Design review of an antibody Fv against Ribonuclease TUDOR 1

The target is the TNase-like domain of Arabidopsis thaliana Ribonuclease TUDOR 1: QWLKGRVKAVTSGDCLVITALSHNRAGPPPEKTITFSSLMAPKMARRGGIDEPFAWESKEFLRKLCIGKEVAFKVDYKVEAIAGREFGSVFLGNENLAKLVVKTGWAKVREPGQQNQDKVSPYIKELLQLEELAKQEGYGRWSK

The starting Fv, numbered sequentially along each chain: VH: QVQLQESGPGLVKPSQTLSLTCSFSGFSISRSGLSYGWIRQPSGKGLEWLAYIEYNGKKYYNPSLKSRLTISKDTSKNQVSLKITSVTAADTAVYFCARIIFSAFDYWGQGTLVTVSS VL: DIQMTQSTSSLSASVGDRVTITCRASQRITIGLAWYQQKPGKAVKLLIYYIPNLYSGVPSRFSGSGSGTDYTLTISSLQQEDFATYFCQQSFSLPWTFGQGTKLEIK

Folding the sequences together gives this model.
């Protein structure tokens, strides 16, 4: 089921922190961290490390696009092996953000491994097509 | 070099069907992720979006022209076409085809003038 | 339908000036605002898509900003080749609509 929220933060080119628009409890609104299903943005470094090429550009593209804006989102699956991390689909207006991030060349499409073949975006076929377009045109991380 | 070229009849009589073709060179319209559209500009007026077709075949039309429009593509000829039925003088305009990415028009043709006159 | 209004039809400026062109939507837009440049005898060029993203090959002196109903295109240091007509376009809601254009002329 689709939920609505507001983008509070962008932690990478494929990951958002979304808050509830309203709630009937005291304290800060509930938050949910959603990683885009079947996507891999270039990784931001952890302490002492070096960002992968294009990590900052990928993050900034997504942040400038959606920070502070209302989105509709749905959890597609959870991965227990990484602390039950939630993967989902996120829409800004009529635009699927995962499709837009892939089409602009700021994330790869991640196909599932043999053990996780059911953990895939409902949009995987179109995402693969859009990745191929981005590669052919040299967009984002595919630039030379 | 990506190029788009409109071709059309120049002059069309009222009540007839206007047929336009956009020929593409420098890329294939069979590529995924792209869409193609038509825009017109009547003399002394602003740009008016008419229709677009997605790479997956889905079509969208400006409701102000309602059922008079048909957009189609022919990947074997690398062409996108637009038909407008029952034309009137109000359909006199320069017609542009354009490629669509990111819900914006990134390559435009030069435009072709179509005059509807008795 | 969403009407896009560019209240200034013509603007005069000199090379080196900072220029701002405005565009207003008749209702709020969440996403889908683009800017174009048109010169006589030349194909229309896309400058900015999904505010504020710069299209490939467009000089960095061009920038787009805005939200809700109010949007701007800024040229930080005007060059000779920037004298042209500029249009905004919304793709948030069908039908997609354009502003009427702002002609940027040499002073």
């Amino acid at each position: 089921q689709w939920l609505k929220g507001r983008v509070k933060a962008v932690t990478s080119g494929d990951c958002l922190v979304i808050t509830a628009l309203s709630h009937n409890r005291a304290g800060p609104p509930p938050e949910k961290t959603i990683t885009f299903s079947s996507l891999m943005a270039p990784k931001m470094a952890r302490r002492g490390g070096i960002d992968e090429p294009f990590a900052w550009e990928s993050k900034e593209f997504l942040r400038k696009l959606c920070i502070g804006k209302e989105v509709a989102f749905k959890v597609d699956y959870k991965v227990e092996a990484i602390a039950g991390r939630e993967f989902g689909s996120v829409f800004l207006g009529n635009e699927n953000l995962a499709k837009l991030v892939v089409k602009t060349g700021w994330a790869k499409v991640r196909e599932p491994g043999q053990q996780n073949q059911d953990k895939v975006s409902p949009y995987i076929k179109e995402l693969l097509q859009l990745e191929e377009l981005a590669k052919q045109e040299g967009y984002g991380r595919w630039s030379k | 070099q990506v190029q788009l070229q409109e071709s059309g009849p120049g002059l069309v009589k009222p009540s007839q069907t206007l047929s336009l073709t956009c020929s593409f060179s420098g890329f294939s319209i069979s590529r995924s992720g792209l869409s193609y559209g038509w825009i017109r500009q009547p003399s002394g007026k602003g740009l008016e979006w008419l229709a677009y077709i997605e790479y997956n075949g889905k079509k969208y039309y400006n409701p102000s022209l309602k059922s008079r429009l048909t957009i189609s593509k022919d990947t074997s000829k690398n062409q996108v076409s637009l038909k407008i039925t029952s034309v009137t003088a109000a359909d006199t305009a320069v017609y542009f085809c354009a490629r669509i990415i990111f819900s914006a028009f990134d390559y435009w043709g030069q435009g072709t003038l179509v005059t509807v006159s008795s | 339908d969403i009407q896009m209004t560019q209240s200034t039809s013509s603007l005069s400026a000199s090379v080196g000036d900072r220029v701002t062109i405005t565009c207003r939507a008749s209702q709020r837009i969440t996403i889908g605002l683009a800017w174009y440049q048109q010169k006589p005898g030349k194909a229309v060029k896309l400058l900015i898509y999904y505010i504020p993203n710069l299209y490939s090959g467009v000089p960095s002196r061009f920038s787009g900003s805005g939200s809700g109903t109010d949007y701007t295109l800024t040229i930080s240091s005007l060059q000779q080749e920037d004298f042209a007509t500029y249009f905004c376009q919304q793709s948030f809601s069908l039908p997609w609509t354009f502003g009427q254009g702002t002609k940027l002329e040499i002073k």

All structures and binding outcomes here are computer predictions rather than measurements.

The first mutant combines heavy-chain R31T and S103N. Arg31 forms a salt bridge with target Glu137, and Ser103 hydrogen-bonds to target Glu95. The modelled interaction gets much weaker, so the starting Fv remains the working design. The mutant cannot be placed reliably on the target, leaving no contacts to show which change is responsible.

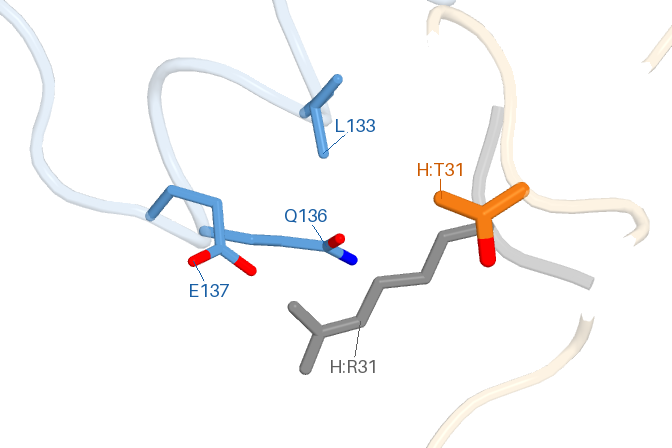
Heavy-chain R31T near target Leu133, Gln136 and Glu137, with the old side chain in gray, the new in orange and target residues in blue. These views use one predicted model apiece and draw its polar contacts as dashes; the text counts only contacts that most of the models share.

Heavy-chain S32F comes with light-chain Y49H. Ser32 rests against target Gln129, while Tyr49, a framework residue, grazes target Phe61 and Thr104. The pair is computed to be highly unfavorable and is dropped. No dependable binding geometry emerges. A phenyl ring may be too large for the serine's place, though the framework change could also contribute.

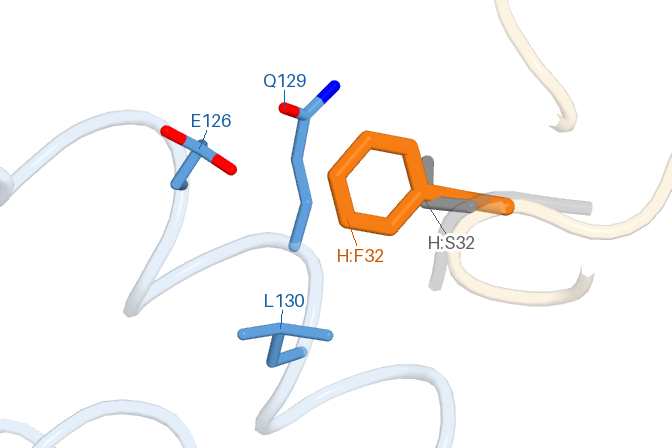
Heavy-chain S32F with target Glu126, Gln129 and Leu130.

Light-chain P52F and N53V alter neighbors in CDR-L2, where Pro52 lies against target Lys64 and Asn53 against target Phe61. The modelled interface improves, and both changes enter the working design. Phe52 keeps the Lys64 contact and also reaches target Leu65, while Val53 stays on Phe61. Heavy-chain Arg31 and Ile101 gain packing on target Leu133, although heavy-chain Ser103 and light-chain Tyr50 lose their hydrogen bonds to target Glu95. Covering more of the nonpolar patch around Phe61 and Leu65 probably outweighs those losses, but neither change is tested alone.

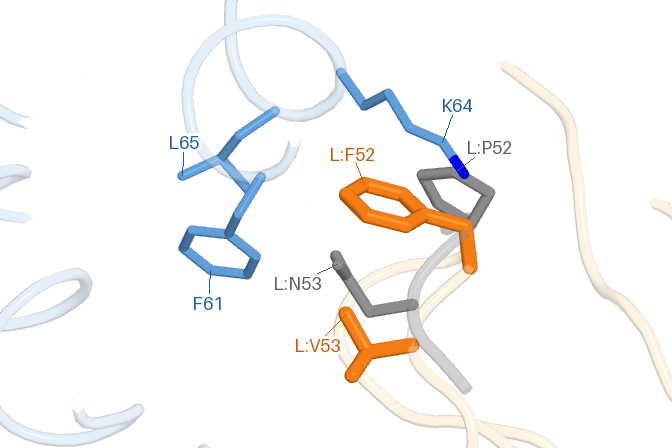
Light-chain P52F and N53V with target Phe61, Lys64 and Leu65.

The next mutant carries heavy-chain S32R and light-chain I31L. Ser32 touches target Gln129, and Ile31 in CDR-L1 sits among target Leu65, Leu92, Glu95 and Leu100. It ranks far lower and is set aside. The predicted complex is too uncertain to interpret, but this result and the one with S32F hint that heavy-chain position 32 has little room for a large side chain.

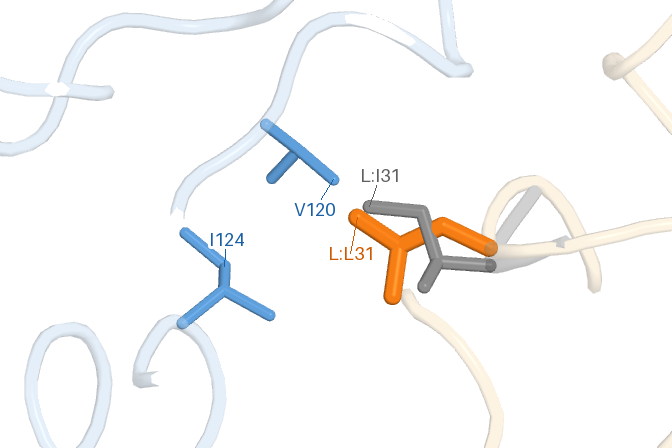
Light-chain I31L with target Val120 and Ile124, the old binder superimposed on the new pose.

Heavy-chain R99K is paired with light-chain Y50M. Arg99 in CDR-H3 only brushes target Glu137 and Tyr139, whereas Tyr50 presses against target Leu100 and Thr104. Together they are predicted to be harmful, and neither is kept. Lys99 still just reaches Glu137, and Met50 retains the tyrosine's partners while adding target Phe61. The cost may lie elsewhere: heavy-chain Arg31 loses its packing on target Leu133 and its hydrogen bond to target Gln136, and heavy-chain Tyr55 loses its hydrogen bond to target Gln129.

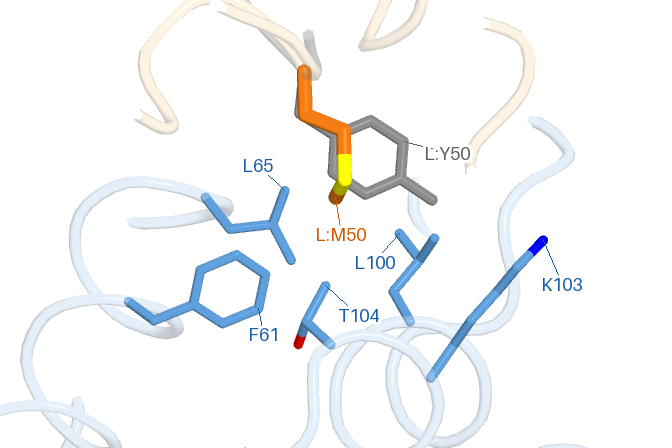
Light-chain Y50M among target Phe61, Leu65, Leu100, Lys103 and Thr104.

Another mutant joins heavy-chain K58D and S103N. Lys58 in CDR-H2 has no lasting contact with the target, and Ser103 now only skims target Glu95. The modelled interface deteriorates, so the working design stands. Asp58 and Asn103 contact the target as little as their predecessors, while heavy-chain Arg31 again gives up its packing on target Leu133 and its bond to target Gln136. The local contacts do not explain the decline, though both mutants containing S103N have fared poorly.

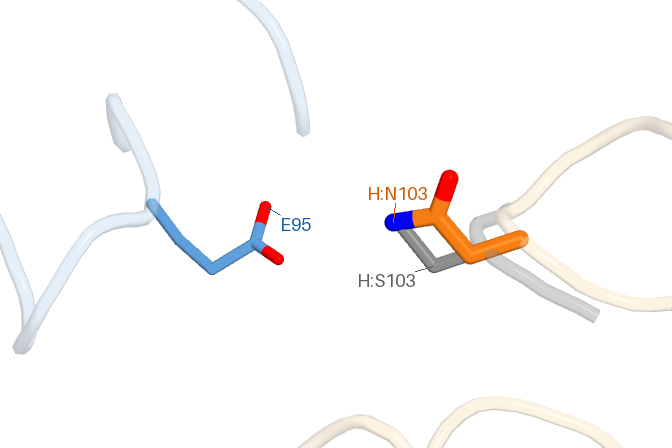
Heavy-chain S103N beside target Glu95.

Heavy-chain Y55Q is a single change in CDR-H2, replacing the tyrosine that hydrogen-bonds to target Gln129. The modelled interaction gets weaker, and the tyrosine stays. Gln55 finds no stable partner, and heavy-chain Arg31 loses the same interactions with target Leu133 and Gln136. The penalty may reflect this disturbance of neighboring CDR-H1 more than the missing bond to Gln129.

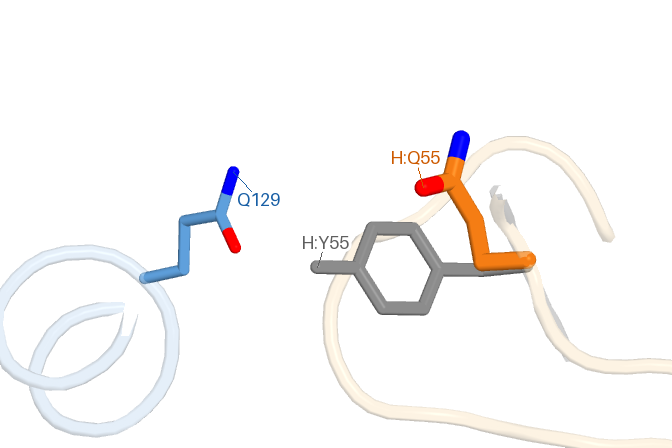
Heavy-chain Y55Q beside target Gln129.

Heavy-chain S32P is also a single change, at the CDR-H1 serine lying against target Gln129. This mutant ranks far higher and becomes the working design. Pro32 rests on the same glutamine, and heavy-chain Ser103 recovers its hydrogen bond to target Glu95. So small a shift in contacts hardly accounts for the gain. Proline restricts backbone motion and plausibly holds the loop in a shape that fits the target, without the bulk of phenylalanine or arginine.

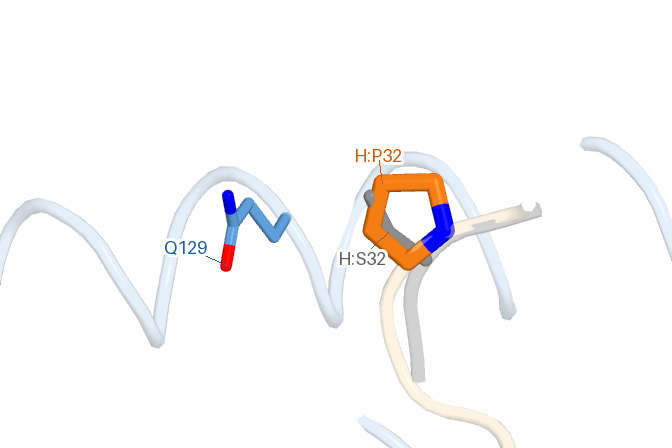
Heavy-chain S32P beside target Gln129.

Light-chain I31L and F92G are tried together. Ile31 contacts target Leu65, Leu92 and Glu95, and Phe92 in CDR-L3 makes a backbone hydrogen bond with target Asn94. The pair is predicted to be harmless but brings no gain and is not adopted. Leu31 keeps the isoleucine's partners, while Gly92 scarcely reaches Asn94. Elsewhere, gains that include a salt bridge from heavy-chain Arg99 to target Glu137 may offset the loss of the heavy-chain Ser103 bond. Leucine appears tolerated, which makes heavy-chain S32R the likelier culprit in the earlier I31L mutant.

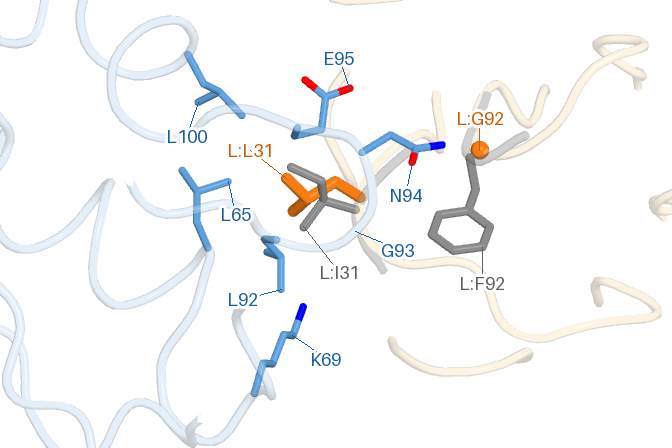
Light-chain I31L and F92G with target residues including Leu65, Leu92, Asn94 and Glu95.

Heavy-chain R31T is next combined with the reversion P32S in the same loop. Arg31 hydrogen-bonds to target Gln136 and pairs with target Glu137, while Pro32 sits on target Gln129. The combination is computed to be probably unfavorable and is left behind. Thr31 makes only glancing contact with target Leu133 and Gln136, and Ser32 remains on Gln129. Either the arginine's lost bonds or a more flexible loop could be responsible.

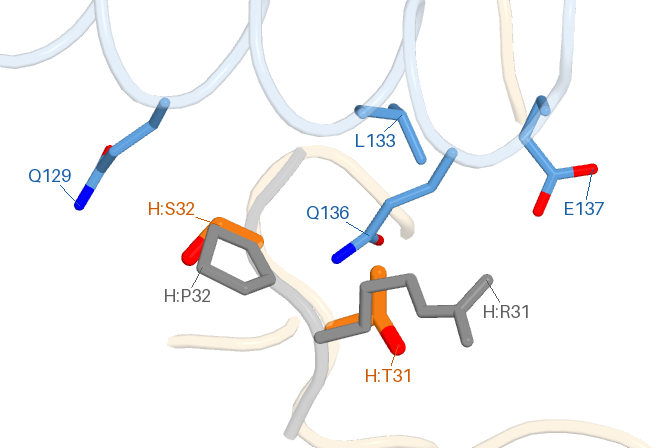
Heavy-chain R31T and P32S with target Gln129, Leu133, Gln136 and Glu137.

Heavy-chain S103E accompanies light-chain T30S. Ser103 hydrogen-bonds to target Glu95, while Thr30 touches target Leu92 and makes a backbone hydrogen bond with target Lys69. The modelled interface deteriorates sharply, and both changes are discarded. Glu103 forms a salt bridge with target Lys103 but also brings its negative charge close to Glu95, and the repulsion probably outweighs the attraction. The light chain may share the blame, since Ser30 loses the backbone bond and both it and Ile31 stop packing against target Leu92.

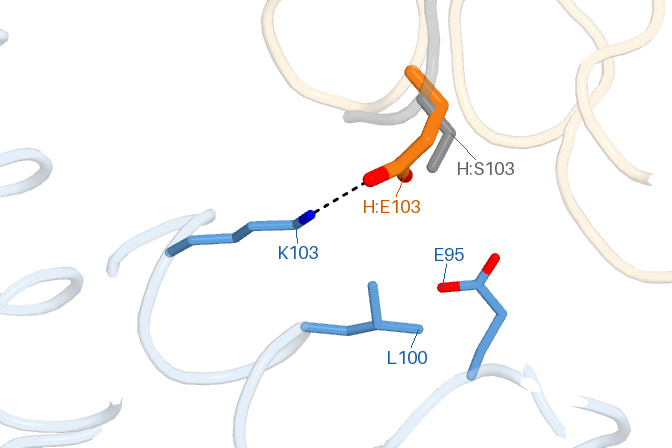
Heavy-chain S103E with target Glu95, Leu100 and Lys103.

Light-chain T30W and F52D replace the threonine that meets target Lys69 and Leu92 and the phenylalanine that covers target Lys64 and Leu65. They are predicted to be very harmful, and the working design is unchanged. With no trustworthy placement of the Fv, the cause is uncertain. Aspartate would be a poor partner for Leu65 despite the nearby lysine, and tryptophan may not fit the threonine's space.

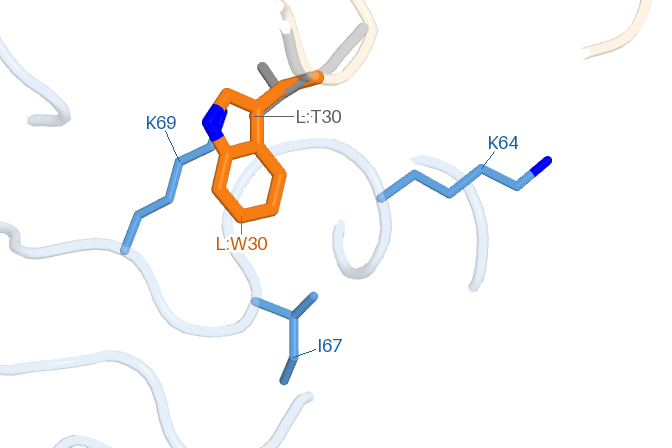
Light-chain T30W with target Lys64, Ile67 and Lys69, the old binder superimposed on the new pose.

Heavy-chain R31T now appears with the light-chain reversion V53N. Arg31 bonds to target Gln136 and Glu137, and Val53 lies on target Phe61. The mutant ranks about level with the working design, which is retained. Thr31 only brushes target Leu133 and Gln136, but heavy-chain Arg99 takes up a salt bridge with Glu137, perhaps compensating. Asn53 still contacts Phe61. Unless the changes cancel each other, both Arg31 and Val53 look replaceable here, pointing to heavy-chain Pro32 and light-chain Phe52 as the more influential residues in their loops.

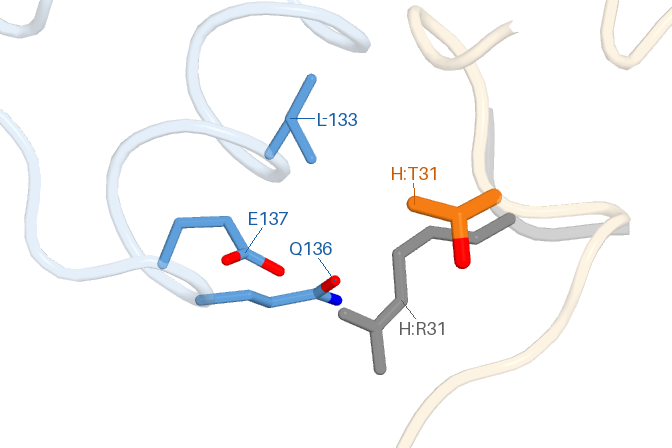
Heavy-chain R31T with target Leu133, Gln136 and Glu137.

Heavy-chain Y55W and light-chain Y50I each replace a tyrosine, the former hydrogen-bonded to target Gln129 and the latter resting on target Leu100. The modelled interaction is about as strong as before, and neither change is carried forward. Trp55 packs against Gln129 in place of the bond, and Ile50 stays on Leu100, suggesting that nonpolar contact suffices there. Other contacts appear to balance out: for example, heavy-chain Gly33 gains a backbone hydrogen bond with target Lys103, while light-chain Thr30 loses its hold on target Lys69 and Leu92.

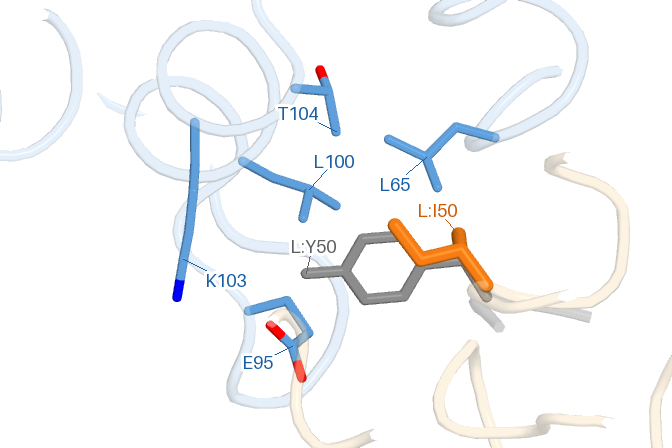
Light-chain Y50I among target Leu65, Glu95, Leu100, Lys103 and Thr104.

Heavy-chain Y55S, made alone, puts a small side chain where tyrosine bonds to target Gln129. The change is computed to be neutral and is not taken up. Ser55 has no persistent target contact, so the bond seems dispensable in this design. Heavy-chain Ser103 loses its bond too, but heavy-chain Arg99 pairs with target Glu137, and light-chain Tyr50 and Phe52 gain contacts with target Lys103 and Phe61, respectively. In contrast to Y55Q, this change leaves the heavy-chain Arg31 contacts intact, possibly because Pro32 now steadies that loop.

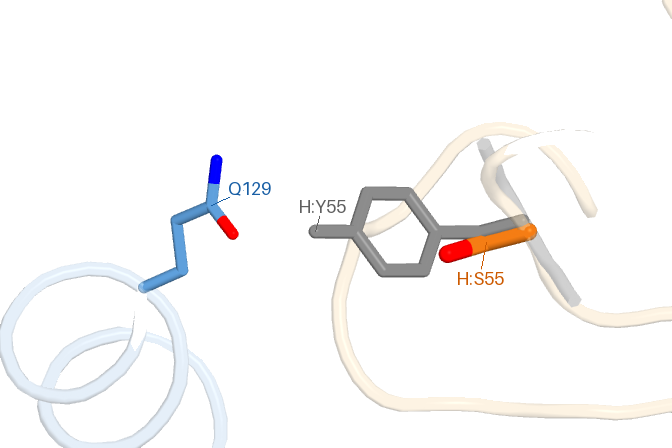
Heavy-chain Y55S beside target Gln129.

Light-chain Y55H and S91G fall in CDR-L2 and CDR-L3, at positions that do not consistently touch the target. The modelled interaction gets stronger, and both join the working design. His55 and Gly91 make no regular contact either. Instead, heavy-chain Arg31 adds packing on target Gln136, heavy-chain Arg99 forms a salt bridge with target Glu137, and light-chain Tyr50 settles against target Thr104. An indirect adjustment of the loops is plausible, but similar contacts arise in neutral mutants, so they do not fully explain the gain, and neither change can be credited alone.

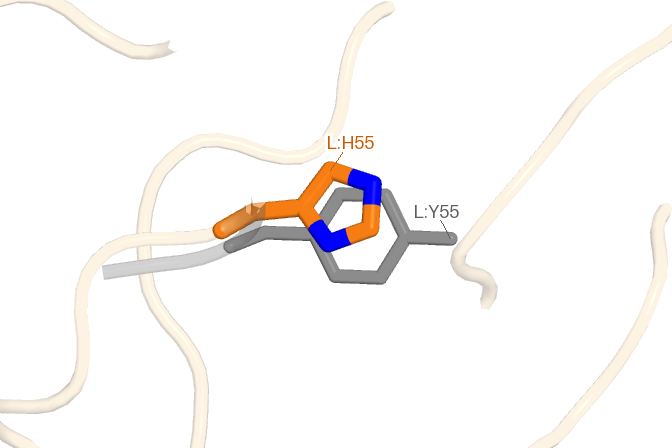
Light-chain Y55H, with no target residue near enough to draw.

That mutant is the best design overall and is predicted to bind far better than the start. It carries heavy-chain S32P and light-chain P52F, N53V, Y55H and S91G.

Its sequence: VH: QVQLQESGPGLVKPSQTLSLTCSFSGFSISRPGLSYGWIRQPSGKGLEWLAYIEYNGKKYYNPSLKSRLTISKDTSKNQVSLKITSVTAADTAVYFCARIIFSAFDYWGQGTLVTVSS VL: DIQMTQSTSSLSASVGDRVTITCRASQRITIGLAWYQQKPGKAVKLLIYYIFVLHSGVPSRFSGSGSGTDYTLTISSLQQEDFATYFCQQGFSLPWTFGQGTKLEIK

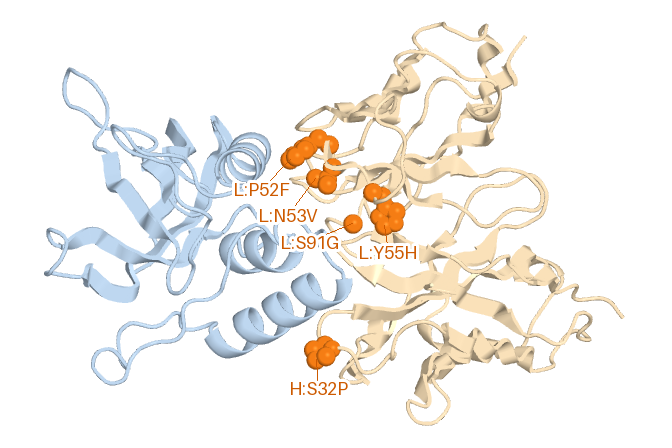
The whole final complex, with the target in pale blue, the binder in pale orange and side chains that differ from the start as orange spheres.

The predictions favor a binder that lays nonpolar side chains along the target's helices. Light-chain Phe52 covers target Phe61, Lys64 and Leu65, light-chain Tyr50 meets target Leu100 and Thr104, and light-chain Thr30 and Ile31 extend the contact to target Leu92 and Glu95. In paired changes, the light chain tolerates leucine at 31, isoleucine at 50 and asparagine at 53. Heavy-chain Leu34, Ile101 and Phe102 together cover target Lys103, Thr104, Leu133 and Tyr139, although no mutant tests them.

The clearest preference is for compact, rigid proline at heavy-chain position 32, against target Gln129. The favored designs also offer target Glu137 an arginine from heavy-chain position 31 or 99 and keep a small, neutral serine at heavy-chain position 103. Light-chain His55 and Gly91 are favored as a pair, while heavy-chain position 55 appears more permissive with the proline in place. The predictions argue against bulk at heavy-chain position 32, a larger or acidic residue facing target Glu95, and light-chain tryptophan at 30 with aspartate at 52, though each of these warnings rests on changes made in pairs.